User: These are the two sequences I'm working from.
Target, general stress protein 17o from Bacteroidota (possibly one domain of it): MQQDIQLVLTVLLTGVISLSKAKTGETTVIAQVSIGQLDNGGFGLAVELDVNIPGVSIEEAQALTDQAHQICPYSNATRGNIEVKLAVTNN
Starting binder, a 67-residue minibinder: SNMKFYTIRVTRTNKGKMKISLRIDDGEEYSKPIYSKEDLDKAIEENAKLAGMSVELFASFVGLLIN

Structure prediction before any mutation:
């Protein structure tokens, strides 16, 4: 299962919203990697996923995202050493 | 002087829109909308040049976000 983590989460979130019958605006998933060049020539990496679900309360947006995230099989985007932060908004 | 911090962002919507941007340290963010593989390849090449990286290395970081 070697899929784009952002794409998989977006698809799963769309399905979860549909099953819950939540009425949302256009949902957005932003994936970012922050890369710091280390003195030893390697790189420090951090990944963040920012999910925006307009049209519902922040509590419902968080619940929808948590449901999609639990279903989402994170295939290894790297060797599994990268921490992924998840942040949710409803603007 | 040998320490740089890069932020690569990929935005997707449930309508299929995609955008890629790069920021170096606290500098300006350069954004490119992506409609095709050709757009993606071109954006990778341009952003690698801006970052001072080889295309291969930059592409590997983009690959963490889109596969």
Where does the binder sit, and how far can I trust what we say about it?

Reply: It sits mainly along one target strand, T28 to Q37. The binder's first strand pairs with it backbone to backbone: Y6 with the target's I35, I8 with V33, V10 with A31 and R12 with V29. Binder helix 2 adds greasy contacts, with F61 against the target's I35, F43 and L45, and L65 against A31, Q32 and V33. Charge matters at the edges, where binder R12 forms a salt bridge with target D4 and binder K15 lies against target E26. As for trust, the structures and the binding changes alike come from a computational model; nobody has observed them in an experiment.

User: The first mutant has three changes: T to I at position 11, L to V at 57 and I to L at 66. In the binder, T11 on strand 1 rests against the target's I30, L57 on helix 2 has no steady target contact, and I66 near the tail touches D4. Does this bring about stronger binding than that of the current lead?

Reply: No, binding is predicted to weaken, so the starting design stays the current lead. The model finds no dependable placement for the new side chains, so the contacts don't explain the loss, and the three changes can't be separated.

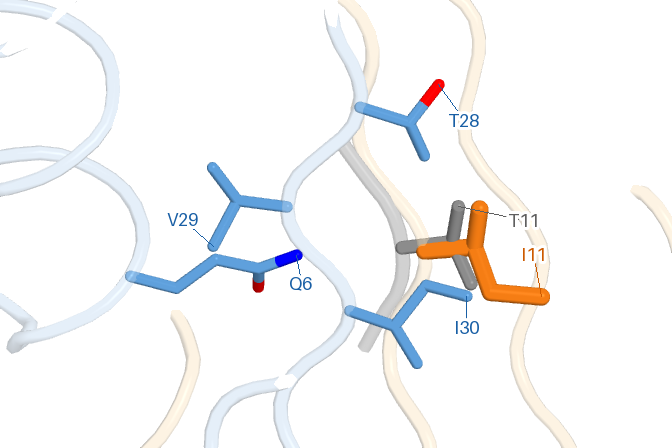
T to I at position 11, with the old side chain in gray, the new one in orange and target residues Q6, T28, V29 and I30 in blue. Throughout, dashed lines are the polar contacts of just the one model drawn; the discussion ignores those that don't recur across predictions.

User: Next, a single change: N to S at position 14. N14 is in the loop after strand 1, where its backbone pairs with the target's T27 and it makes a further hydrogen bond to that residue. Is this mutant likely to gain or lose affinity for the target?

Reply: Likely to gain affinity, according to the prediction, and it becomes the current lead. S14 keeps the backbone pairing, while its side chain hydrogen-bonds to the backbone of T27 and also rests against that residue. Serine is smaller than asparagine but still polar, which may let it fit more closely here.

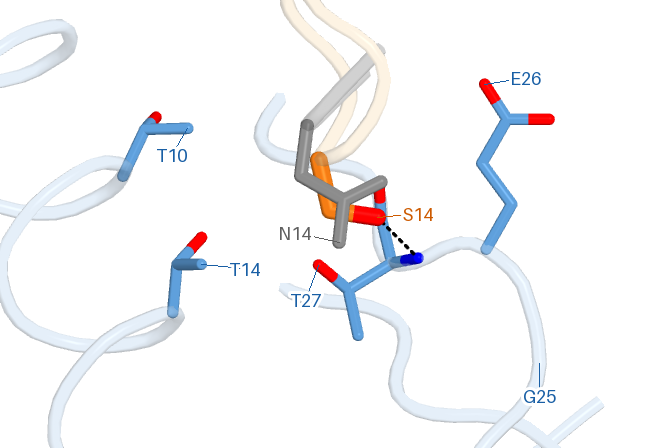
N to S at position 14, shown with target residues T10, T14, G25, E26 and T27.

User: Here's a statement: M to Y at position 3 together with S to E at position 14 would impair recognition of the target. M3 lies against the target's Q37 and L38, and S14 has the T27 contacts you just described. True?

Reply: True, recognition is predicted to be impaired, and by a large margin. The current lead is unchanged. Neither new side chain gets a dependable position. One possible reason is that E14 brings a negative charge close to the target's E26, but the tyrosine may share the blame.

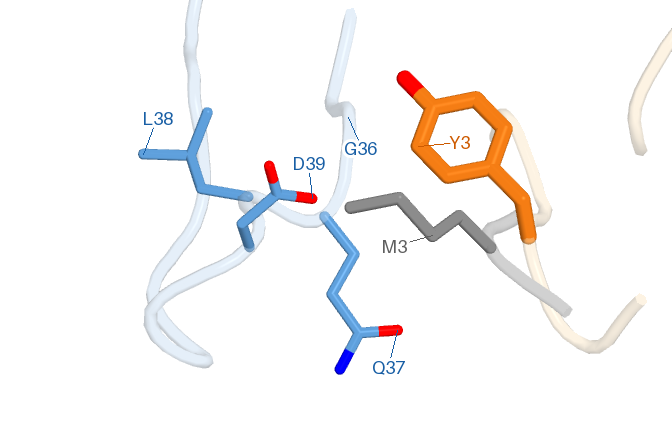
M to Y at position 3, laid onto the earlier design's pose, with target residues G36, Q37, L38 and D39.

User: I'm worried that S to N at position 14 with N to H at position 67 might wreck binding. S14 holds T27, and N67, the last residue, only grazes the target's Q2, Q3 and D4. Should I be?

Reply: Yes, binding is predicted to worsen greatly, and the current lead stays. N14 still pairs with T27 but loses the snug contact serine had, while H67 rests more firmly on Q3 and D4. The first change simply undoes the earlier gain at position 14. How much the histidine adds to the loss is unclear.

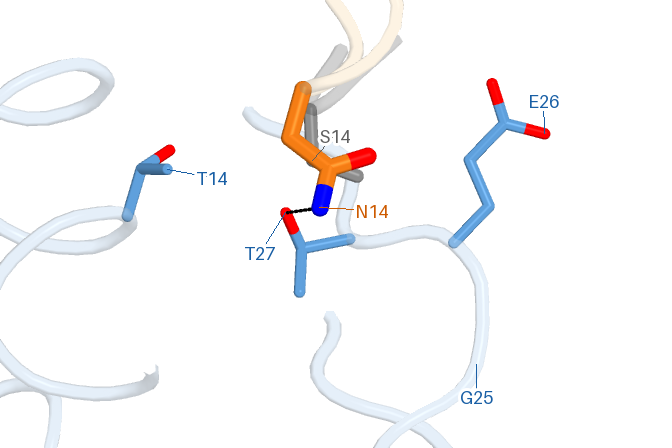
S to N at position 14, beside target residues T14, G25, E26 and T27.

User: Does changing K to Y at position 4 and S to F at position 14 bring about stronger binding than the current lead's? K4 pairs with the target's Q37 through its backbone, and S14 still bonds to T27.

Reply: No, the model expects binding to weaken greatly, so the current lead holds. Neither new residue is placed dependably. Phenylalanine's side chain can't make the hydrogen bond that serine's makes to T27, which may be part of the problem, though K4 changed too.

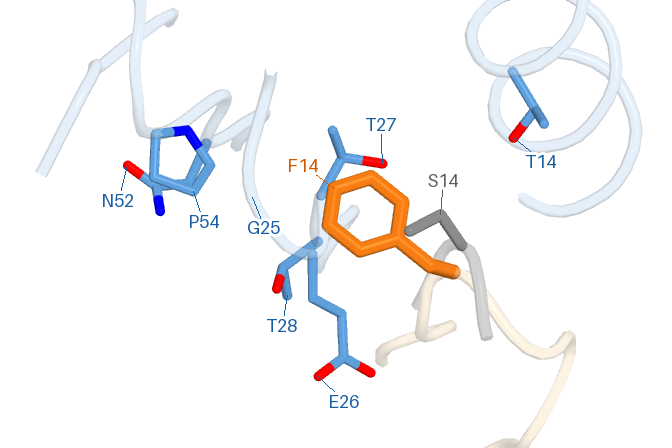
S to F at position 14, laid onto the earlier design's pose, with target residues T14, G25, E26, T27, T28, N52 and P54.

User: Now Y to R at position 6, alone. Y6 is on strand 1, pairing with I35 through its backbone and covering that same target residue with its ring. Is affinity likely to be gained or lost?

Reply: Likely lost, and the predicted drop is large. The current lead carries on. The model gives R6 no reliable position. Since this is a lone change, the loss belongs to it: a charged side chain is probably a poor replacement for an aromatic ring against greasy I35.

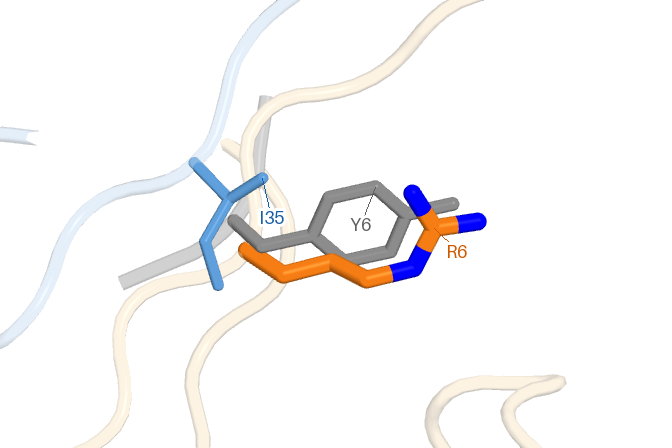
Y to R at position 6, next to target residue I35.

User: Another statement: F to H at position 5, I to T at position 8 and R to Y at position 9 would together impair recognition. F5 rests against the target's S34 and I35. I8 pairs with V33 and covers V33 and I35. R9 lies along I30 and Q32, with a hydrogen bond to Q32. True?

Reply: True, recognition is predicted to be badly impaired, and the current lead is kept. None of the three gets a trustworthy position. Threonine is smaller and more polar than isoleucine, so it probably covers V33 and I35 less well, but the mutant can't show which change costs most.

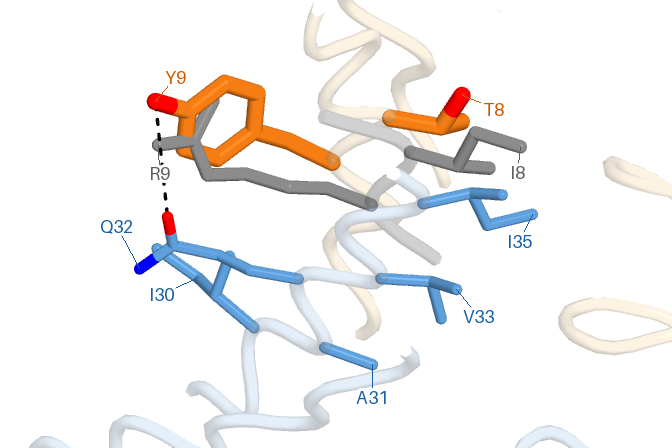
R to Y at position 9 and I to T at position 8, among target residues I30, A31, Q32, V33 and I35.

User: I'm worried that T to I at position 7 might wreck binding. T7 is on strand 1 and touches the target's Q32. Should I be?

Reply: Yes, binding is predicted to worsen by a large margin in this background, so the current lead remains. I7 isn't placed dependably, and the contacts don't explain why the loss is so large.

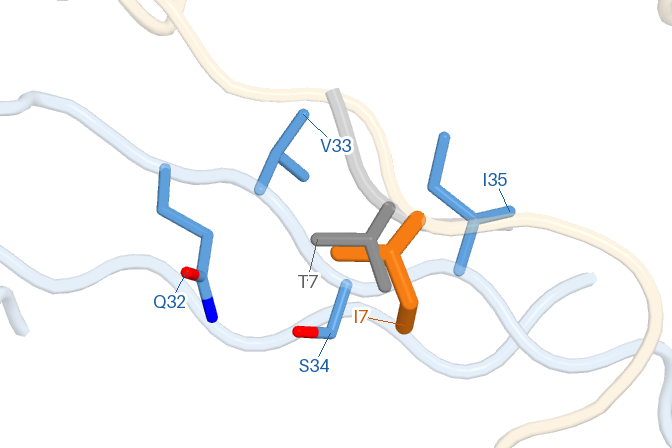
T to I at position 7, laid onto the earlier design's pose, with target residues Q32, V33, S34 and I35.

User: Does I to L at position 8 bring about stronger binding than the current lead's? I8 pairs with V33 and covers V33 and I35.

Reply: No, much weaker binding is predicted, and the current lead stands. L8 has no dependable position. Leucine and isoleucine are about equally greasy and differ in where they branch, so side-chain shape probably matters at this spot.

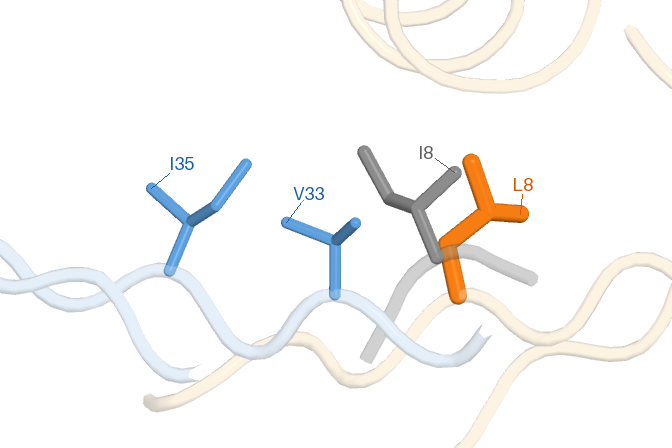
I to L at position 8, facing target residues V33 and I35.

User: Next, R to I at position 12 and K to N at position 17. R12 has its salt bridge with D4, a hydrogen bond to Q6, contact with Q6 and L7, and backbone pairing with V29. K17, on strand 2, forms a salt bridge with the target's E26. Is this mutant likely to gain or lose affinity?

Reply: Likely to lose affinity, the model says, though not as drastically as some others. The current lead stays. I12 keeps the pairing with V29 and rests on Q6, L7 and T10, while N17 only grazes E26. Both salt bridges to acidic target residues are gone, which is the likely reason, with the two shares unknown.

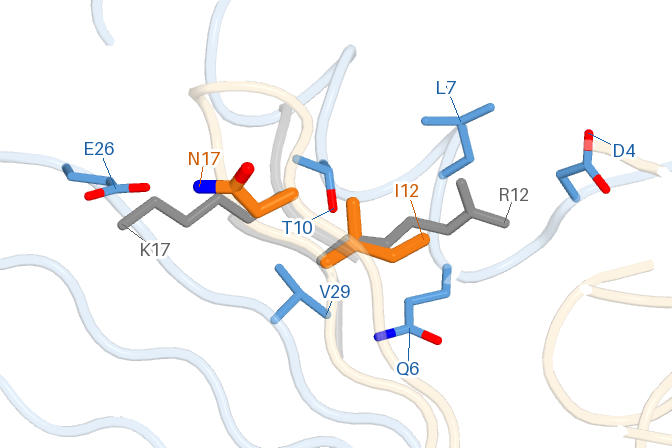
R to I at position 12 and K to N at position 17, with target residues D4, Q6, L7, T10, E26 and V29.

User: A statement again: F to I at position 5, T to I at position 7 and L to I at position 64 would impair recognition. F5 rests on S34 and I35, and T7 on Q32. L64, on helix 2, touches I82 and hydrogen-bonds to R79 through its backbone. True?

Reply: Not true; recognition is predicted to improve, and this mutant becomes the current lead. I7 now reaches both Q32 and S34, but I5 only brushes I35, and I64 trades its earlier contacts for light ones with L45 and V47. The contacts don't clearly explain the gain. T to I at position 7 looked very harmful alone, so its effect seems to depend on its surroundings.

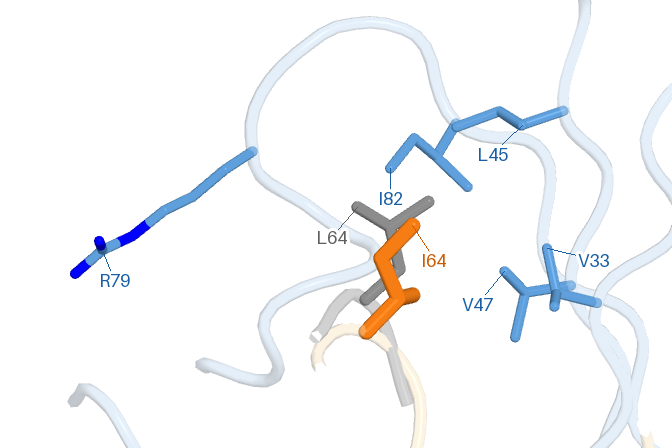
L to I at position 64, with target residues V33, L45, V47, R79 and I82.

User: I'm worried that R to K at position 9 might wreck binding. R9 lies along I30 and Q32 and hydrogen-bonds to Q32. Should I be?

Reply: Yes, a large loss of binding is predicted, and the current lead stays. K9 isn't placed reliably. Lysine keeps the positive charge, so charge alone seems not to be enough; arginine's larger head group, with more ways to hydrogen-bond, probably matters beside Q32.

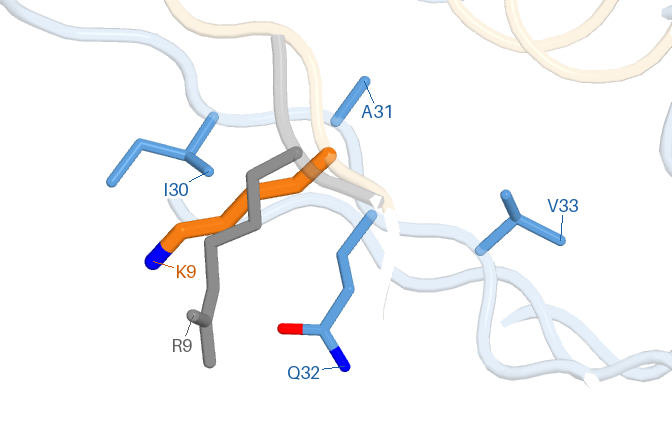
R to K at position 9, laid onto the earlier design's pose, with target residues I30, A31, Q32 and V33.

User: Do T to I at position 11 and N to P at position 67 bring about stronger binding than the current lead's? T11 touches I30, and N67 touches Q3.

Reply: Yes, stronger binding is predicted, and this mutant is the new current lead. I11 still rests on I30, now with a greasier side chain. P67 reaches Q2, D4 and R79, while neighboring I66 lets go of D4. The wider contact at the tail may help, but the two changes came together, so neither can claim the gain.

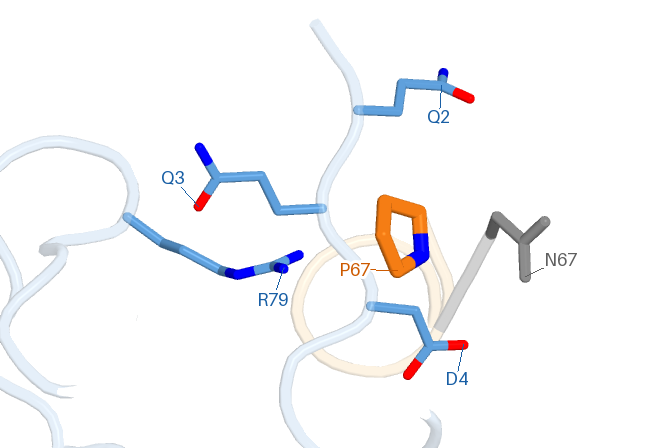
N to P at position 67, with the old binder laid onto the new pose and target residues Q2, Q3, D4 and R79.

User: Now T to S at position 13, S to N at 14 and G to Q at 63. T13 hydrogen-bonds to E26 and rests on it, S14 holds T27, and G63 on helix 2 grazes R79. Is affinity likely to be gained or lost?

Reply: Likely lost, by a plain but not drastic margin in the prediction, so the current lead stays. S13 and N14 keep the old contacts, and Q63 gains a backbone hydrogen bond to Q6. Elsewhere, P67 picks up L9, but I7 loses S34 and V10 loses both its hydrogen bond to Q6 and its contact there. Those knock-on losses may explain the result, whichever change causes them.

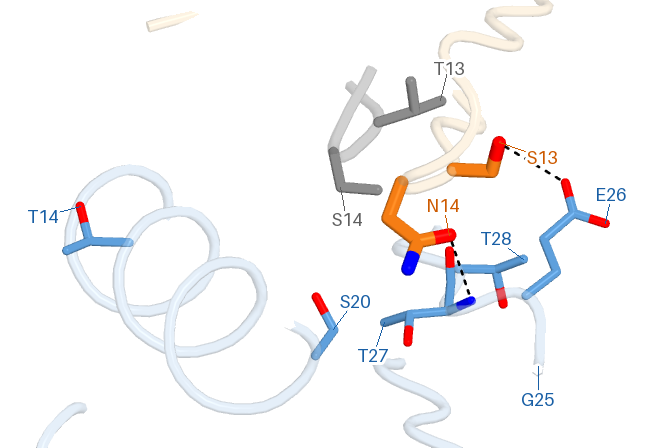
S to N at position 14 and T to S at position 13, near target residues T14, S20, G25, E26, T27 and T28.

User: Statement: I to F at position 7 would impair recognition. I7 rests on Q32 and S34. True?

Reply: Not true; recognition is predicted to hold steady. With no gain, the current lead keeps I7. F7 rests on the same two residues, so both greasy side chains seem to suit this spot about equally.

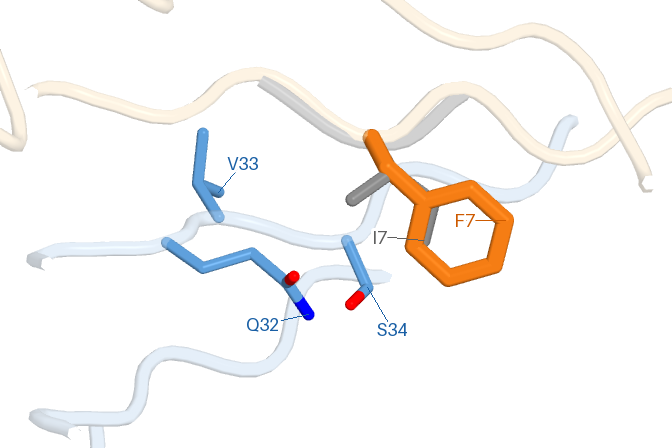
I to F at position 7, with target residues Q32, V33 and S34.

User: I'm worried that I to L at position 5, G to E at 63 and P to N at 67 might wreck binding. I5 brushes I35 and G36, G63 grazes R79, and P67 rests on Q2, D4 and R79. Should I be?

Reply: Yes, binding is predicted to worsen greatly, and the current lead stays. L5 now rests on S34, E63 finds no steady partner, and N67 only skims Q3 and D4. The weaker hold at the tail is a likely contributor, but the three changes can't be told apart.

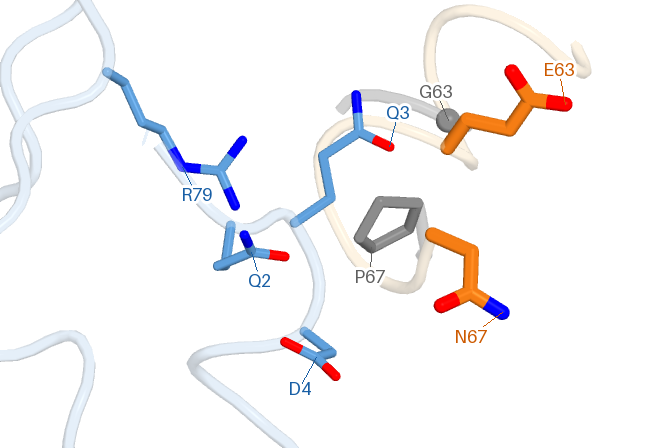
P to N at position 67 and G to E at position 63, with target residues Q2, Q3, D4 and R79.

User: So which design comes out on top, and how does it differ from the start?

Reply: The mutant with I11 and P67 is the best overall, and it is predicted to bind far better than the starting design. It differs at six positions: I5, I7, I11, S14, I64 and P67.
Final binder: SNMKIYIIRVIRTSKGKMKISLRIDDGEEYSKPIYSKEDLDKAIEENAKLAGMSVELFASFVGILIP

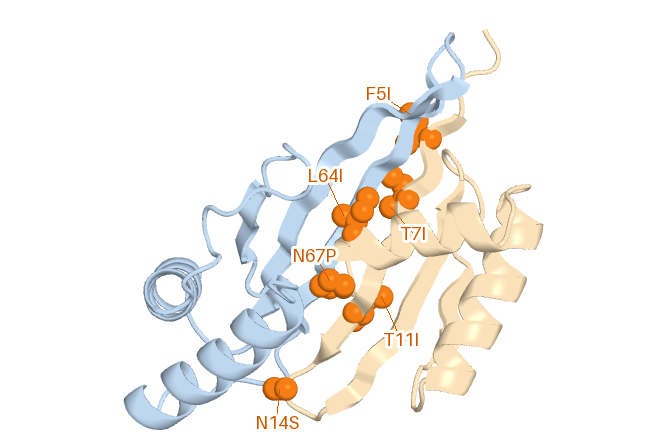
The whole final complex, with the target in pale blue, the binder in pale orange and the side chains that differ from the start as orange spheres.

User: What does this target want from a binder, then?

Reply: Above all, the predictions favor a strand that pairs with the target's T28 to Q37, with each side chain suited to its neighbor. Position 6 wants an aromatic ring over I35, not a charge. Position 8 wants isoleucine against V33 and I35; even leucine looks costly. Position 9 wants arginine beside Q32, since lysine falls well short.

At the edges, the predictions favor positive charge facing acidic residues: R12 toward D4 and K17 toward E26. Losing both hurts, though they were only tested together. Position 14 wants a small polar residue at T27. Serine beats asparagine there in the one clean comparison, and mutants with glutamate or phenylalanine do badly, though always alongside another change.

Other lessons are less certain. Position 7 accepts isoleucine or phenylalanine in the later designs, yet isoleucine fails in the earlier one, so it's worth retesting such a change when its surroundings change. Isoleucine at position 11 and proline at 67 belong to the best design, but their separate effects are unknown. On helix 2, F61 and L65 supply greasy contact throughout and were never varied, so keeping them is the cautious choice. Both mutants that replace G63 do worse, again in mixed company. What to avoid most is disturbing the middle of the pairing strand, where even modest swaps are predicted to cost a great deal.